The target is RNA polymerase sigma-70 factor from Bacteroidales.

Target sequence: MQNTDTERILLTNLSHGDAKAFESLFMLYFPKLKLFLSGFLDSEAEAEDLAQDVFVKLWQNRLSLAEVENLNAYLYRIAKNTLYTYLDRSYSPNTIPMEESFHIASVEELEEIVFAKELEELIEVTIEKMPPKRKAIFCMSRKQGLSNDEIAFQLNISKRTVETHISAALTDLRKVISVLMLFF

Starting minibinder sequence: SSGIADEFLAKFAGALSDNGGEMLKNPKFKEEALKHLQELFKDLLKIAREFKNKSSSHKEIKEQLKKNDEAYDKFEKKMKELIDKYEKQ

A model of the two together, with the target as the first chain:
């Protein structure tokens, strides 16, 4: 997606070191960045610190910002990289294989493919951060295809406990979808 | 289209529904679930486009998240209907 006229002006002014343009961009995007990061961090303070670090990086890179065509995507990439560095994780940038790119019929289809690939990465991060019992139950249900009764039997726990863990896992994944969409 | 993400997207559609996990073994269920997931993604992208030209105020972010939840509820309803269909045989 393209920048608005207002965003283009702010980015141009920021590229010239305009502190008021920086403050305006901060006020516009900090709530979204904090909300996105909070889905992957243990505390609000961590989310605030990393969101601030994103803006420090934005300022540091300011000289090239006038050429940024999609500020949402740019900030998302900084936030994801900042998050992955904080979590001590390495992920390859998402790429669309040449074969899939050749068959893409529309801009909307390309956006769906990019969104699905980004979501896949963030879902794996979310699963890896789940408490160990919840992660095990969720993986037994979704990767092995076991029913709630089968999981309850194998783990010697109640079906209610299985349902509670799966519901909590799905709530977390639903939030990941929602906050990712703030940047598309 | 390609198969790179299709199996993952079908598993993801099942993962987003409380009742979808065990149905993932059925190829026809996976195909229909993928169609529902693709519809959800299209709905979410349409909502995002509606909010791109609006301020990022706390109020606007909450409204976008509310619309995202409504799209997800619609998807989950369709998944429950799909699961019910396949549980009958």
């Amino acid at each position: 997606m393209q920048n608005t006229d207002t965003e283009r002006i702010l980015l141009t002014n920021l590229s010239h070191g305009d502190a008021k343009a920086f403050e305006s961009l901060f006020m516009l995007y900090f709530p979204k960045l904090k909300l996105f990061l909070s889905g992957f961090l243990d505390s609000e303070a961590e989310a605030e610190d990393l969101a601030q670090d994103v803006f420090v990086k934005l300022w540091q890179n300011r000289l090239s910002l006038a050429e940024v065509e999609n500020l949402n995507a740019y900030l998302y990439r900084i936030a994801k990289n900042t998050l992955y560095t904080y979590l001590d994780r390495s992920y390859s940038p998402n790429t669309i294989p040449m074969e899939e790119s050749f068959h893409i019929a529309s801009v909307e289809e390309l956006e769906e493919i990019v969104f699905a690939k980004e979501l896949e990465e963030l879902i794996e991060v979310t699963i890896e951060k789940m408490p160990p019992k919840r992660k095990a139950i969720f993986c037994m249900s979704r990767k092995q295809g076991l029913s709630n009764d089968e999981i309850a039997f194998q783990l010697n726990i109640s079906k209610r406990t299985v349902e509670t863990h799966i519901s909590a896992a799905l709530t977390d994944l639903r939030k990941v979808i929602s906050v990712l969409m703030l940047f598309f | 289209s390609s198969g790179i993400a299709d199996e993952f997207l079908a598993k993801f559609a099942g993962a987003l529904s409380d009742n979808g996990g065990e149905m993932l073994k059925n190829p026809k269920f996976k195909e229909e679930a993928l169609k529902h997931l693709q519809e959800l993604f299209k709905d979410l992208l349409k909502i995002a486009r509606e909010f791109k030209n609006k301020s990022s105020s706390h109020k606007e972010i909450k409204e976008q998240l509310k619309k995202n939840d409504e799209a997800y509820d619609k998807f989950e309803k369709k998944m429950k209907e799909l699961i019910d269909k396949y549980e009958k045989q």

All structures and changes in binding described here were computed, and none was measured.

The first mutant carried Ala48→Phe in helix 3 of the binder, where the alanine rested against the target's Phe184. The substitution was predicted to diminish binding. The complex could not be modelled reliably, so there were no new contacts to inspect. A plausible reading is that a space suited to a methyl group could not take a whole ring.

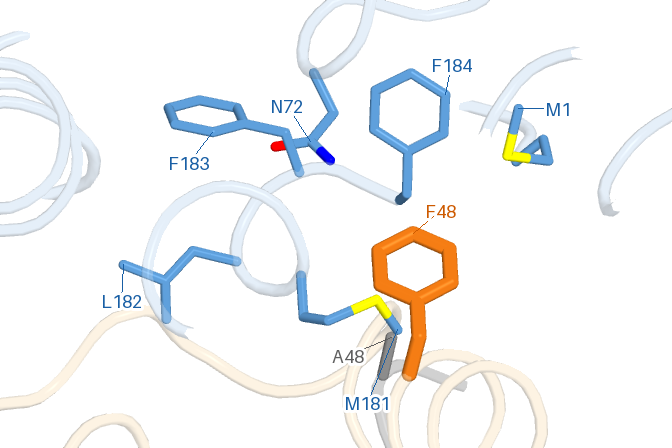
Ala48→Phe near target Met181, Leu182 and Phe184, with the old side chain in gray, the new one in orange and target residues in blue. Only one of the repeated predictions is pictured each time, with dashes for its possible hydrogen bonds; the description keeps to bonds found in a majority of the models.

Leu16→Ile in helix 1 was paired with Arg49→Lys in helix 3. The leucine had touched target Ile177, while the arginine had met target Met1 and formed a salt bridge with Glu111. Predicted binding hardly moved, and the starting design remained the running best. Ile16 only grazed target Leu170, Leu173 and Ile177, and Lys49 found no lasting partner, which suggests that the salt bridge had contributed little.

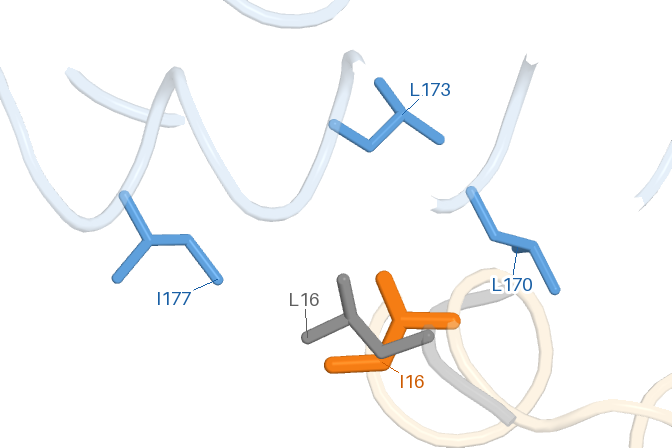
Leu16→Ile beside target Leu170, Leu173 and Ile177.

The next mutant combined Gly21→Leu in helix 2 with Ala48→Phe. The glycine had lain just within reach of target Ser141, Arg142 and Gly145, and the alanine against Phe184. The predicted effect was strongly negative, and no trustworthy binding arrangement emerged. Since Ala48→Phe alone had cost less, the leucine probably added a penalty, perhaps by crowding a spot where the binder's backbone approached the target.

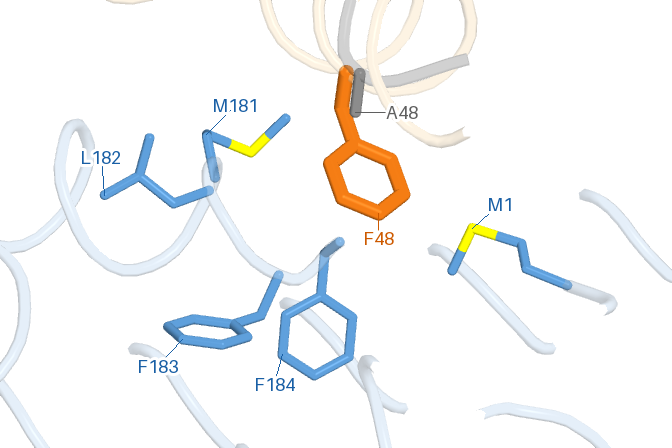
Ala48→Phe with target Met1 and the stretch from Met181 to Phe184.

Ser56→Met changed a binder loop residue that brushed target Leu28 and Lys32, and Ile61→Asp changed a helix 4 residue seated against target Pro31, Lys32 and Leu182. Together they were predicted to be harmful. The binder's placement was uncertain, and neither substitution was tested alone, but putting a carboxylate into a largely nonpolar contact would be expected to carry a desolvation cost.

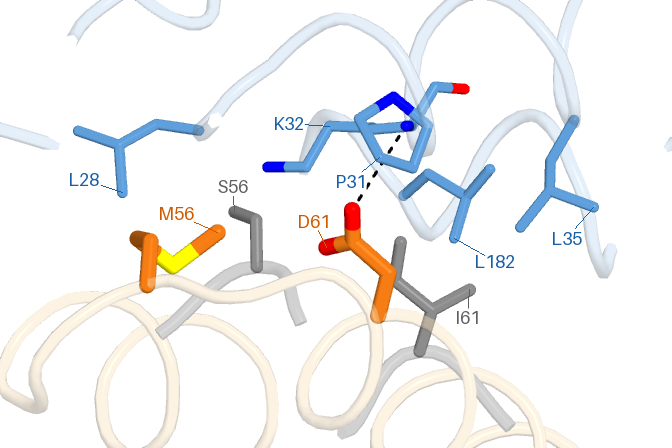
Ile61→Asp and Ser56→Met near target Leu28, Pro31, Lys32, Leu35 and Leu182.

Arg49→Leu came with Asn68→Met's neighbour-sized alternative Asn68→Asp in helix 4. The arginine had engaged target Met1 and Glu111, and the asparagine had hydrogen-bonded to the backbone of target Ser178. This pair was predicted to diminish binding, again without a dependable structure. Aspartate cannot donate a hydrogen bond as an amide can, which offers one explanation, although the leucine may have shared the blame.

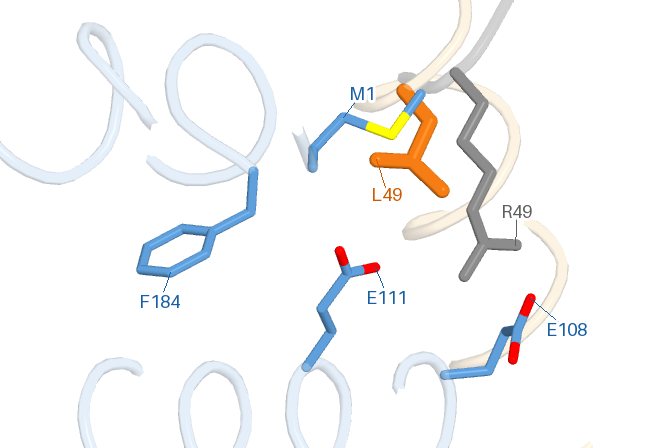
Arg49→Leu near target Met1, Glu108, Glu111 and Phe184.

Still on the starting design, Lys52→Ser shortened a helix 3 side chain that lay against target Met1. It was predicted to be harmless, with no gain to carry forward. The serine kept that contact, but the binder shifted: its Ala15 reached target Leu170, while its Gly14 and Ser17 lost their backbone hydrogen bonds to target Arg142. Those bonds were apparently dispensable in the new position.

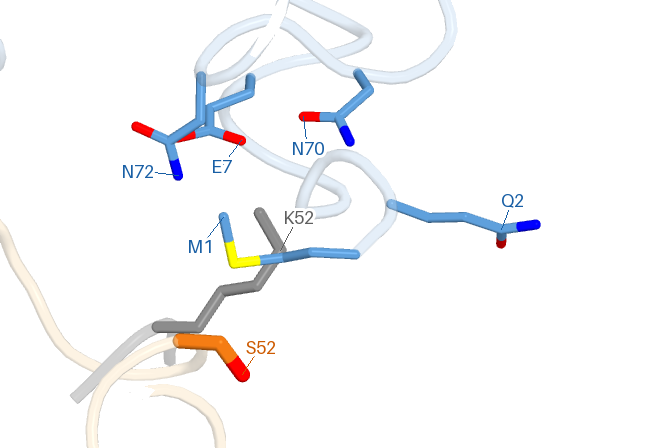
Lys52→Ser with target Met1, Gln2, Glu7, Asn70 and Asn72.

Ala15→Tyr in helix 1 and Leu44→Phe in helix 3 introduced two rings. The alanine had contacted target Phe138 and Arg142, and the leucine target Met181. The predicted effect was neutral, so neither was kept. Tyr15 stayed against Arg142 and gained a backbone hydrogen bond to it but left Phe138, while Phe44 reached target Ile177 as well as Met181. The added bulk seemed to be accommodated without being useful.

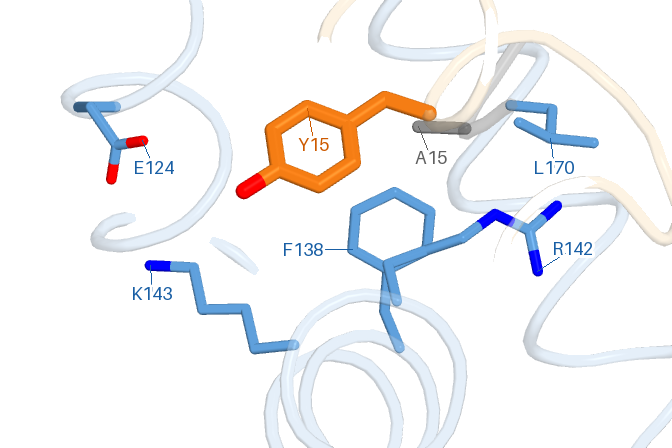
Ala15→Tyr near target Phe138, Arg142 and Leu170.

Another mutant joined Phe12→Met in helix 1 to Lys42→Glu in helix 3. The phenylalanine had sat among target Leu119, Ile123 and Ile177, whereas the lysine had only skimmed target Glu112. Binding was predicted to stay about level, leaving the running best unchanged. Met12 lay against target Leu170 instead, and Glu42 made no stable contact. The methionine's new hydrophobic partner may have offset the ones it left.

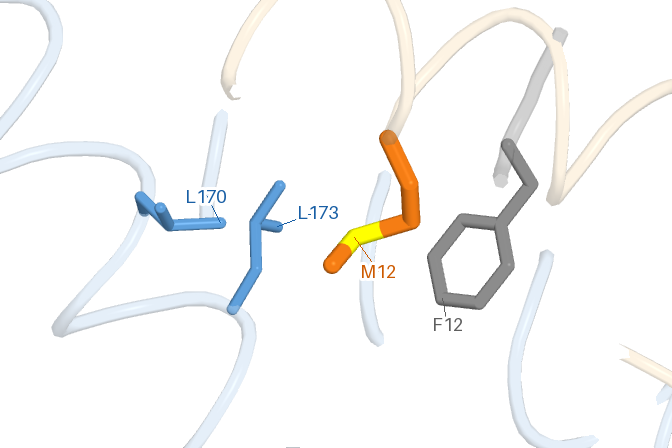
Phe12→Met near target Leu170 and Leu173, with the old binder overlaid on the new pose.

Leu45→Phe altered a helix 3 residue that touched target Glu112 and Met181. This substitution was predicted to boost binding greatly, and the mutant became the running best. The ring kept both partners and added target Phe115, although binder Arg49 lost its salt bridge to target Glu111. Most likely the broader aromatic side chain filled this hydrophobic patch more completely than leucine had.

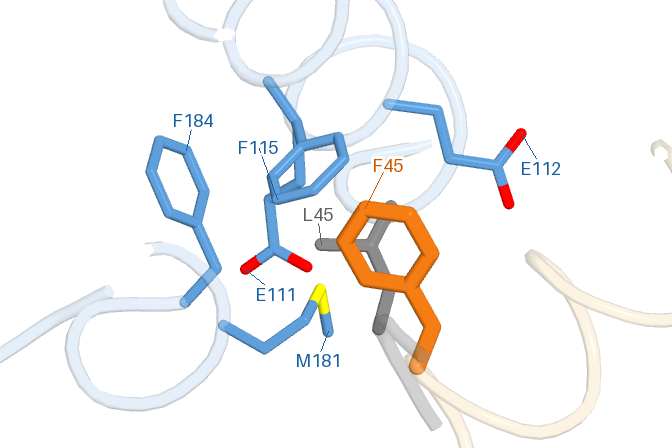
Leu45→Phe among target Glu111, Glu112, Phe115, Met181 and Phe184.

On that background came Lys11→Asp in helix 1 and Tyr72→Ile in helix 4. The lysine had made glancing contact with target Arg142, and the tyrosine had leaned on target Arg174. The predicted effect was positive, and both were carried forward. Asp11 remained at the edge of Arg142, while Ile72 touched target Ile177 as well as Arg174. An acid should suit an arginine's surroundings better than a lysine, and the branched side chain may have fitted more snugly, but the two contributions could not be separated.

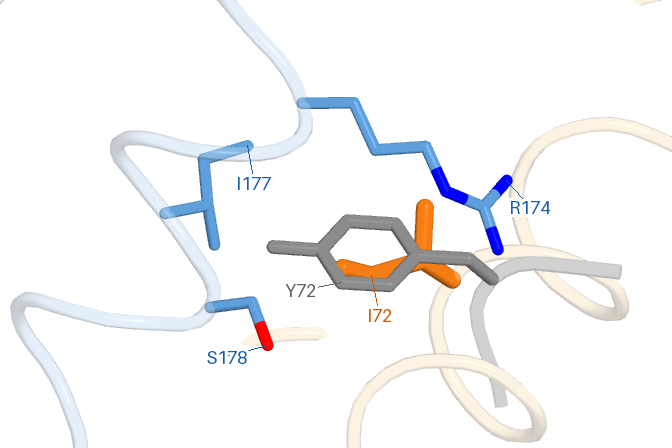
Tyr72→Ile beside target Arg174, Ile177 and Ser178.

Ser56→Asn and Ile72→Leu were then tried together, with the serine starting against target Leu28 and the isoleucine against target Arg174 and Ile177. No appreciable change in binding was predicted, and the pair was not adopted. Asn56 still met Leu28, and Leu72 kept Arg174 but lost Ile177. That contact was therefore either minor or compensated for by the loop substitution.

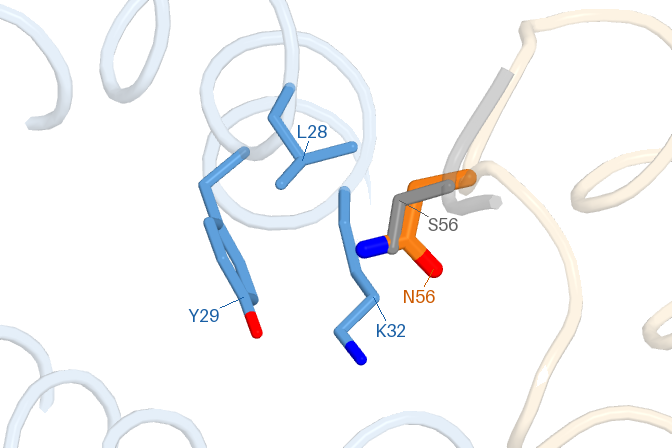
Ser56→Asn near target Leu28, Tyr29 and Lys32.

Lys25→Ser in helix 2 accompanied Ile61→Leu. The lysine had touched target Gly145, and the isoleucine target Pro31, Lys32, Leu35 and Leu182. The combination was predicted to be helpful and became the running best. Ser25 had no persistent contact, and Leu61 held all the earlier partners except Leu182. Elsewhere, binder Asp18 reached target Ser147 and binder Leu65 reached target Val179. The benefit may have come from a small resettling of the interface, since contacts at the substituted positions did not explain it.

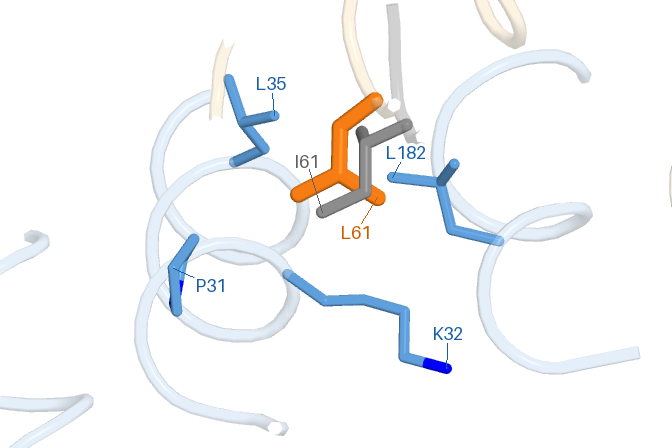
Ile61→Leu with target Pro31, Lys32, Leu35 and Leu182.

Asn68→Met and Asp69→Gln replaced neighbours in helix 4. The asparagine had nestled against target Ser178 and hydrogen-bonded to its backbone, and the aspartate had made a backbone hydrogen bond to target Arg174. The pair was predicted to diminish binding. Met68 touched target Ser178 and Met181 without the hydrogen bond, while Gln69 added hydrogen bonds to Arg174 and Ser178. Binder Asp18 also came close to the like-charged target Asp149, and binder Leu65 lost target Val179. The new bonds seemingly did not make up for these changes and the missing amide at position 68.

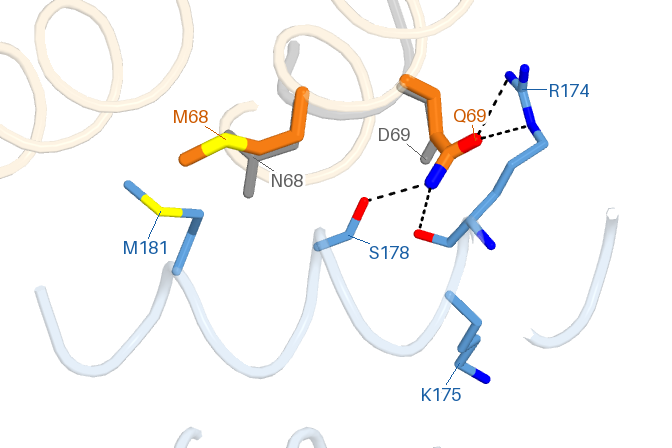
Asp69→Gln and Asn68→Met beside target Arg174, Lys175, Ser178 and Met181.

Leu44→Phe returned, this time with Asn68→Gly. In the running best, the leucine contacted target Met181 and the asparagine held target Ser178. Here the predicted effect was negative. Phe44 spread across target Phe115, Ile177 and Met181, Gly68 scarcely reached Met181, and binder Phe45 lost its own contact with that methionine. Phe44 had been tolerated in an earlier pairing, so suspicion fell more on the glycine, which gave up the hydrogen bond and tends to destabilize helices. Competition between the adjacent rings was also possible.

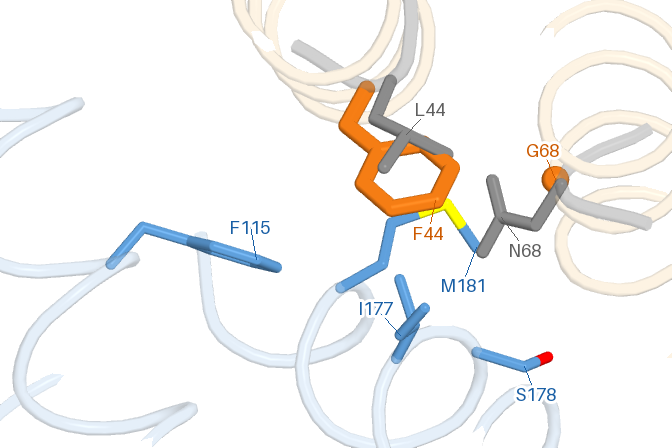
Leu44→Phe and Asn68→Gly near target Phe115, Ile177, Ser178 and Met181.

Phe8→Leu in helix 1 was combined with Ser56→Asn. The ring had rested on target Leu119, Ile123 and Ile177, and the serine by now hydrogen-bonded to the backbone of target Leu28. This mutant was predicted to boost binding and took over as the running best. Leu8 touched the same patch only lightly, and Asn56 preserved the hydrogen bond. Binder Asp18 gained a salt bridge to target Lys159, although it also neared target Glu163, and binder Glu22 neared target Glu150. A smaller residue at position 8 may have let helix 1 settle differently, but that substitution was never isolated.

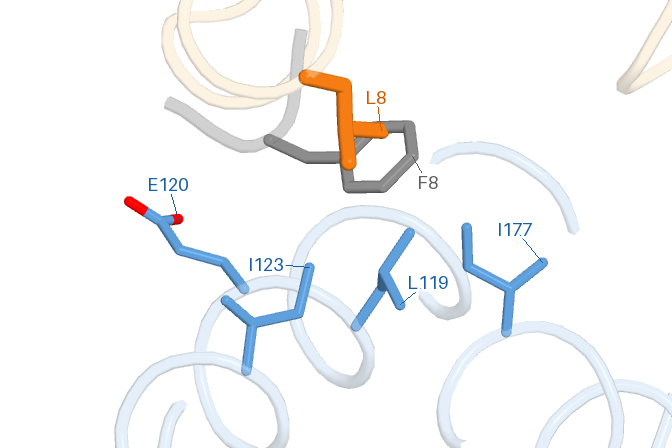
Phe8→Leu beside target Leu119, Glu120, Ile123 and Ile177.

Ile4→Leu and Phe12→Met both fell in helix 1, where the isoleucine met target Glu120 and the phenylalanine now lay against target Leu170 and Arg174. They were predicted to be harmful. Neither new side chain maintained contact with the target, so lost packing was the likely cause. Met12 had found a partner in the earlier, neutral mutant, suggesting that its fit depended on the surrounding sequence.

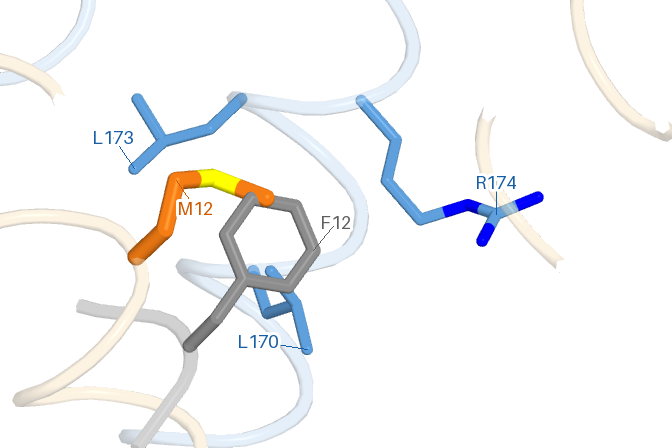
Phe12→Met near target Leu170, Leu173 and Arg174.

Leu8→Trp was tested with Ala10→Glu, also in helix 1. The leucine had been in light contact with target Leu119, Ile123 and Ile177, and the alanine had touched target Arg142. The predicted effect was negative, so the running best stood. Trp8 pressed more fully into the hydrophobic patch, but Glu10 did not hold Arg142 despite its opposite charge, and binder Ile4 lost target Glu120. The large indole may have displaced the helix, though the loss of the alanine could equally have mattered.

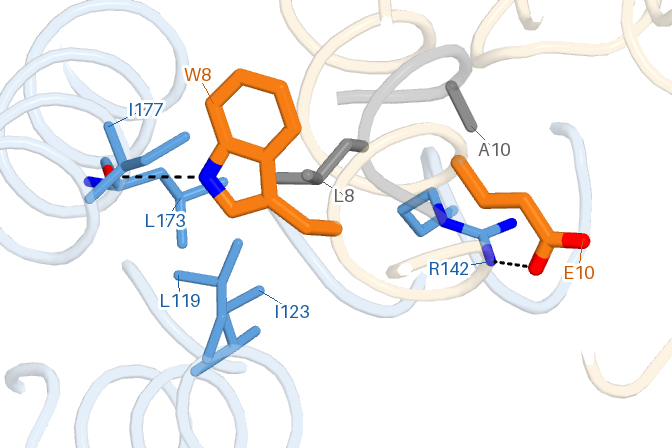
Leu8→Trp and Ala10→Glu with target Leu119, Ile123, Arg142, Leu173 and Ile177.

The best design overall carried Phe8→Leu, Lys11→Asp, Lys25→Ser, Leu45→Phe, Ser56→Asn, Ile61→Leu and Tyr72→Ile. It was predicted to bind far better than the starting design, and its interface was modelled with confidence.

Final sequence: SSGIADELLADFAGALSDNGGEMLSNPKFKEEALKHLQELFKDLFKIAREFKNKSNSHKELKEQLKKNDEAIDKFEKKMKELIDKYEKQ

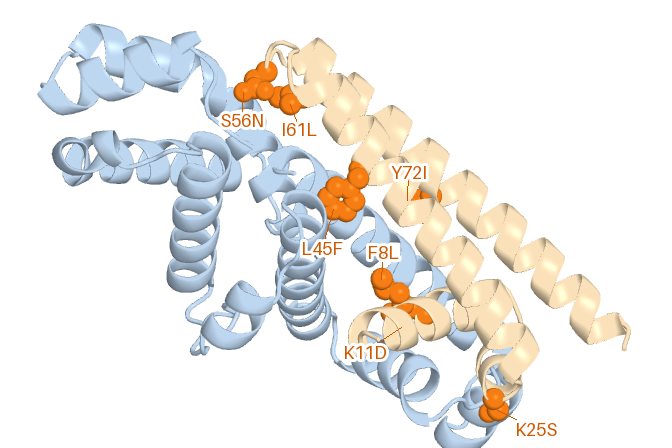
The whole final complex, with the target in pale blue, the binder in pale orange and side chains that differ from the start as orange spheres.

The predictions favored a binder that covered the target's hydrophobic surface around Phe115, Leu119 and Met181, using Phe41, Leu44 and especially Phe45, the only gain traced to a single substitution. Along helix 4, they favored aliphatic side chains at 61, 65 and 72, facing target Leu35, Leu182 and Ile177 respectively. The best design also kept Asn68 bonded to the backbone of target Ser178, and Asp73 and Glu76 paired with target Arg174. In helix 1, it had leucine at 8, phenylalanine at 12, and acids at 7 and 11 that formed salt bridges with target Arg142 in the final model.

The predictions argued against a large side chain at binder position 48, and probably at 21. With less certainty, because the evidence came from paired substitutions, they also disfavored aspartate at 61, tryptophan at 8, and replacing Asn68 with aspartate, methionine or glycine.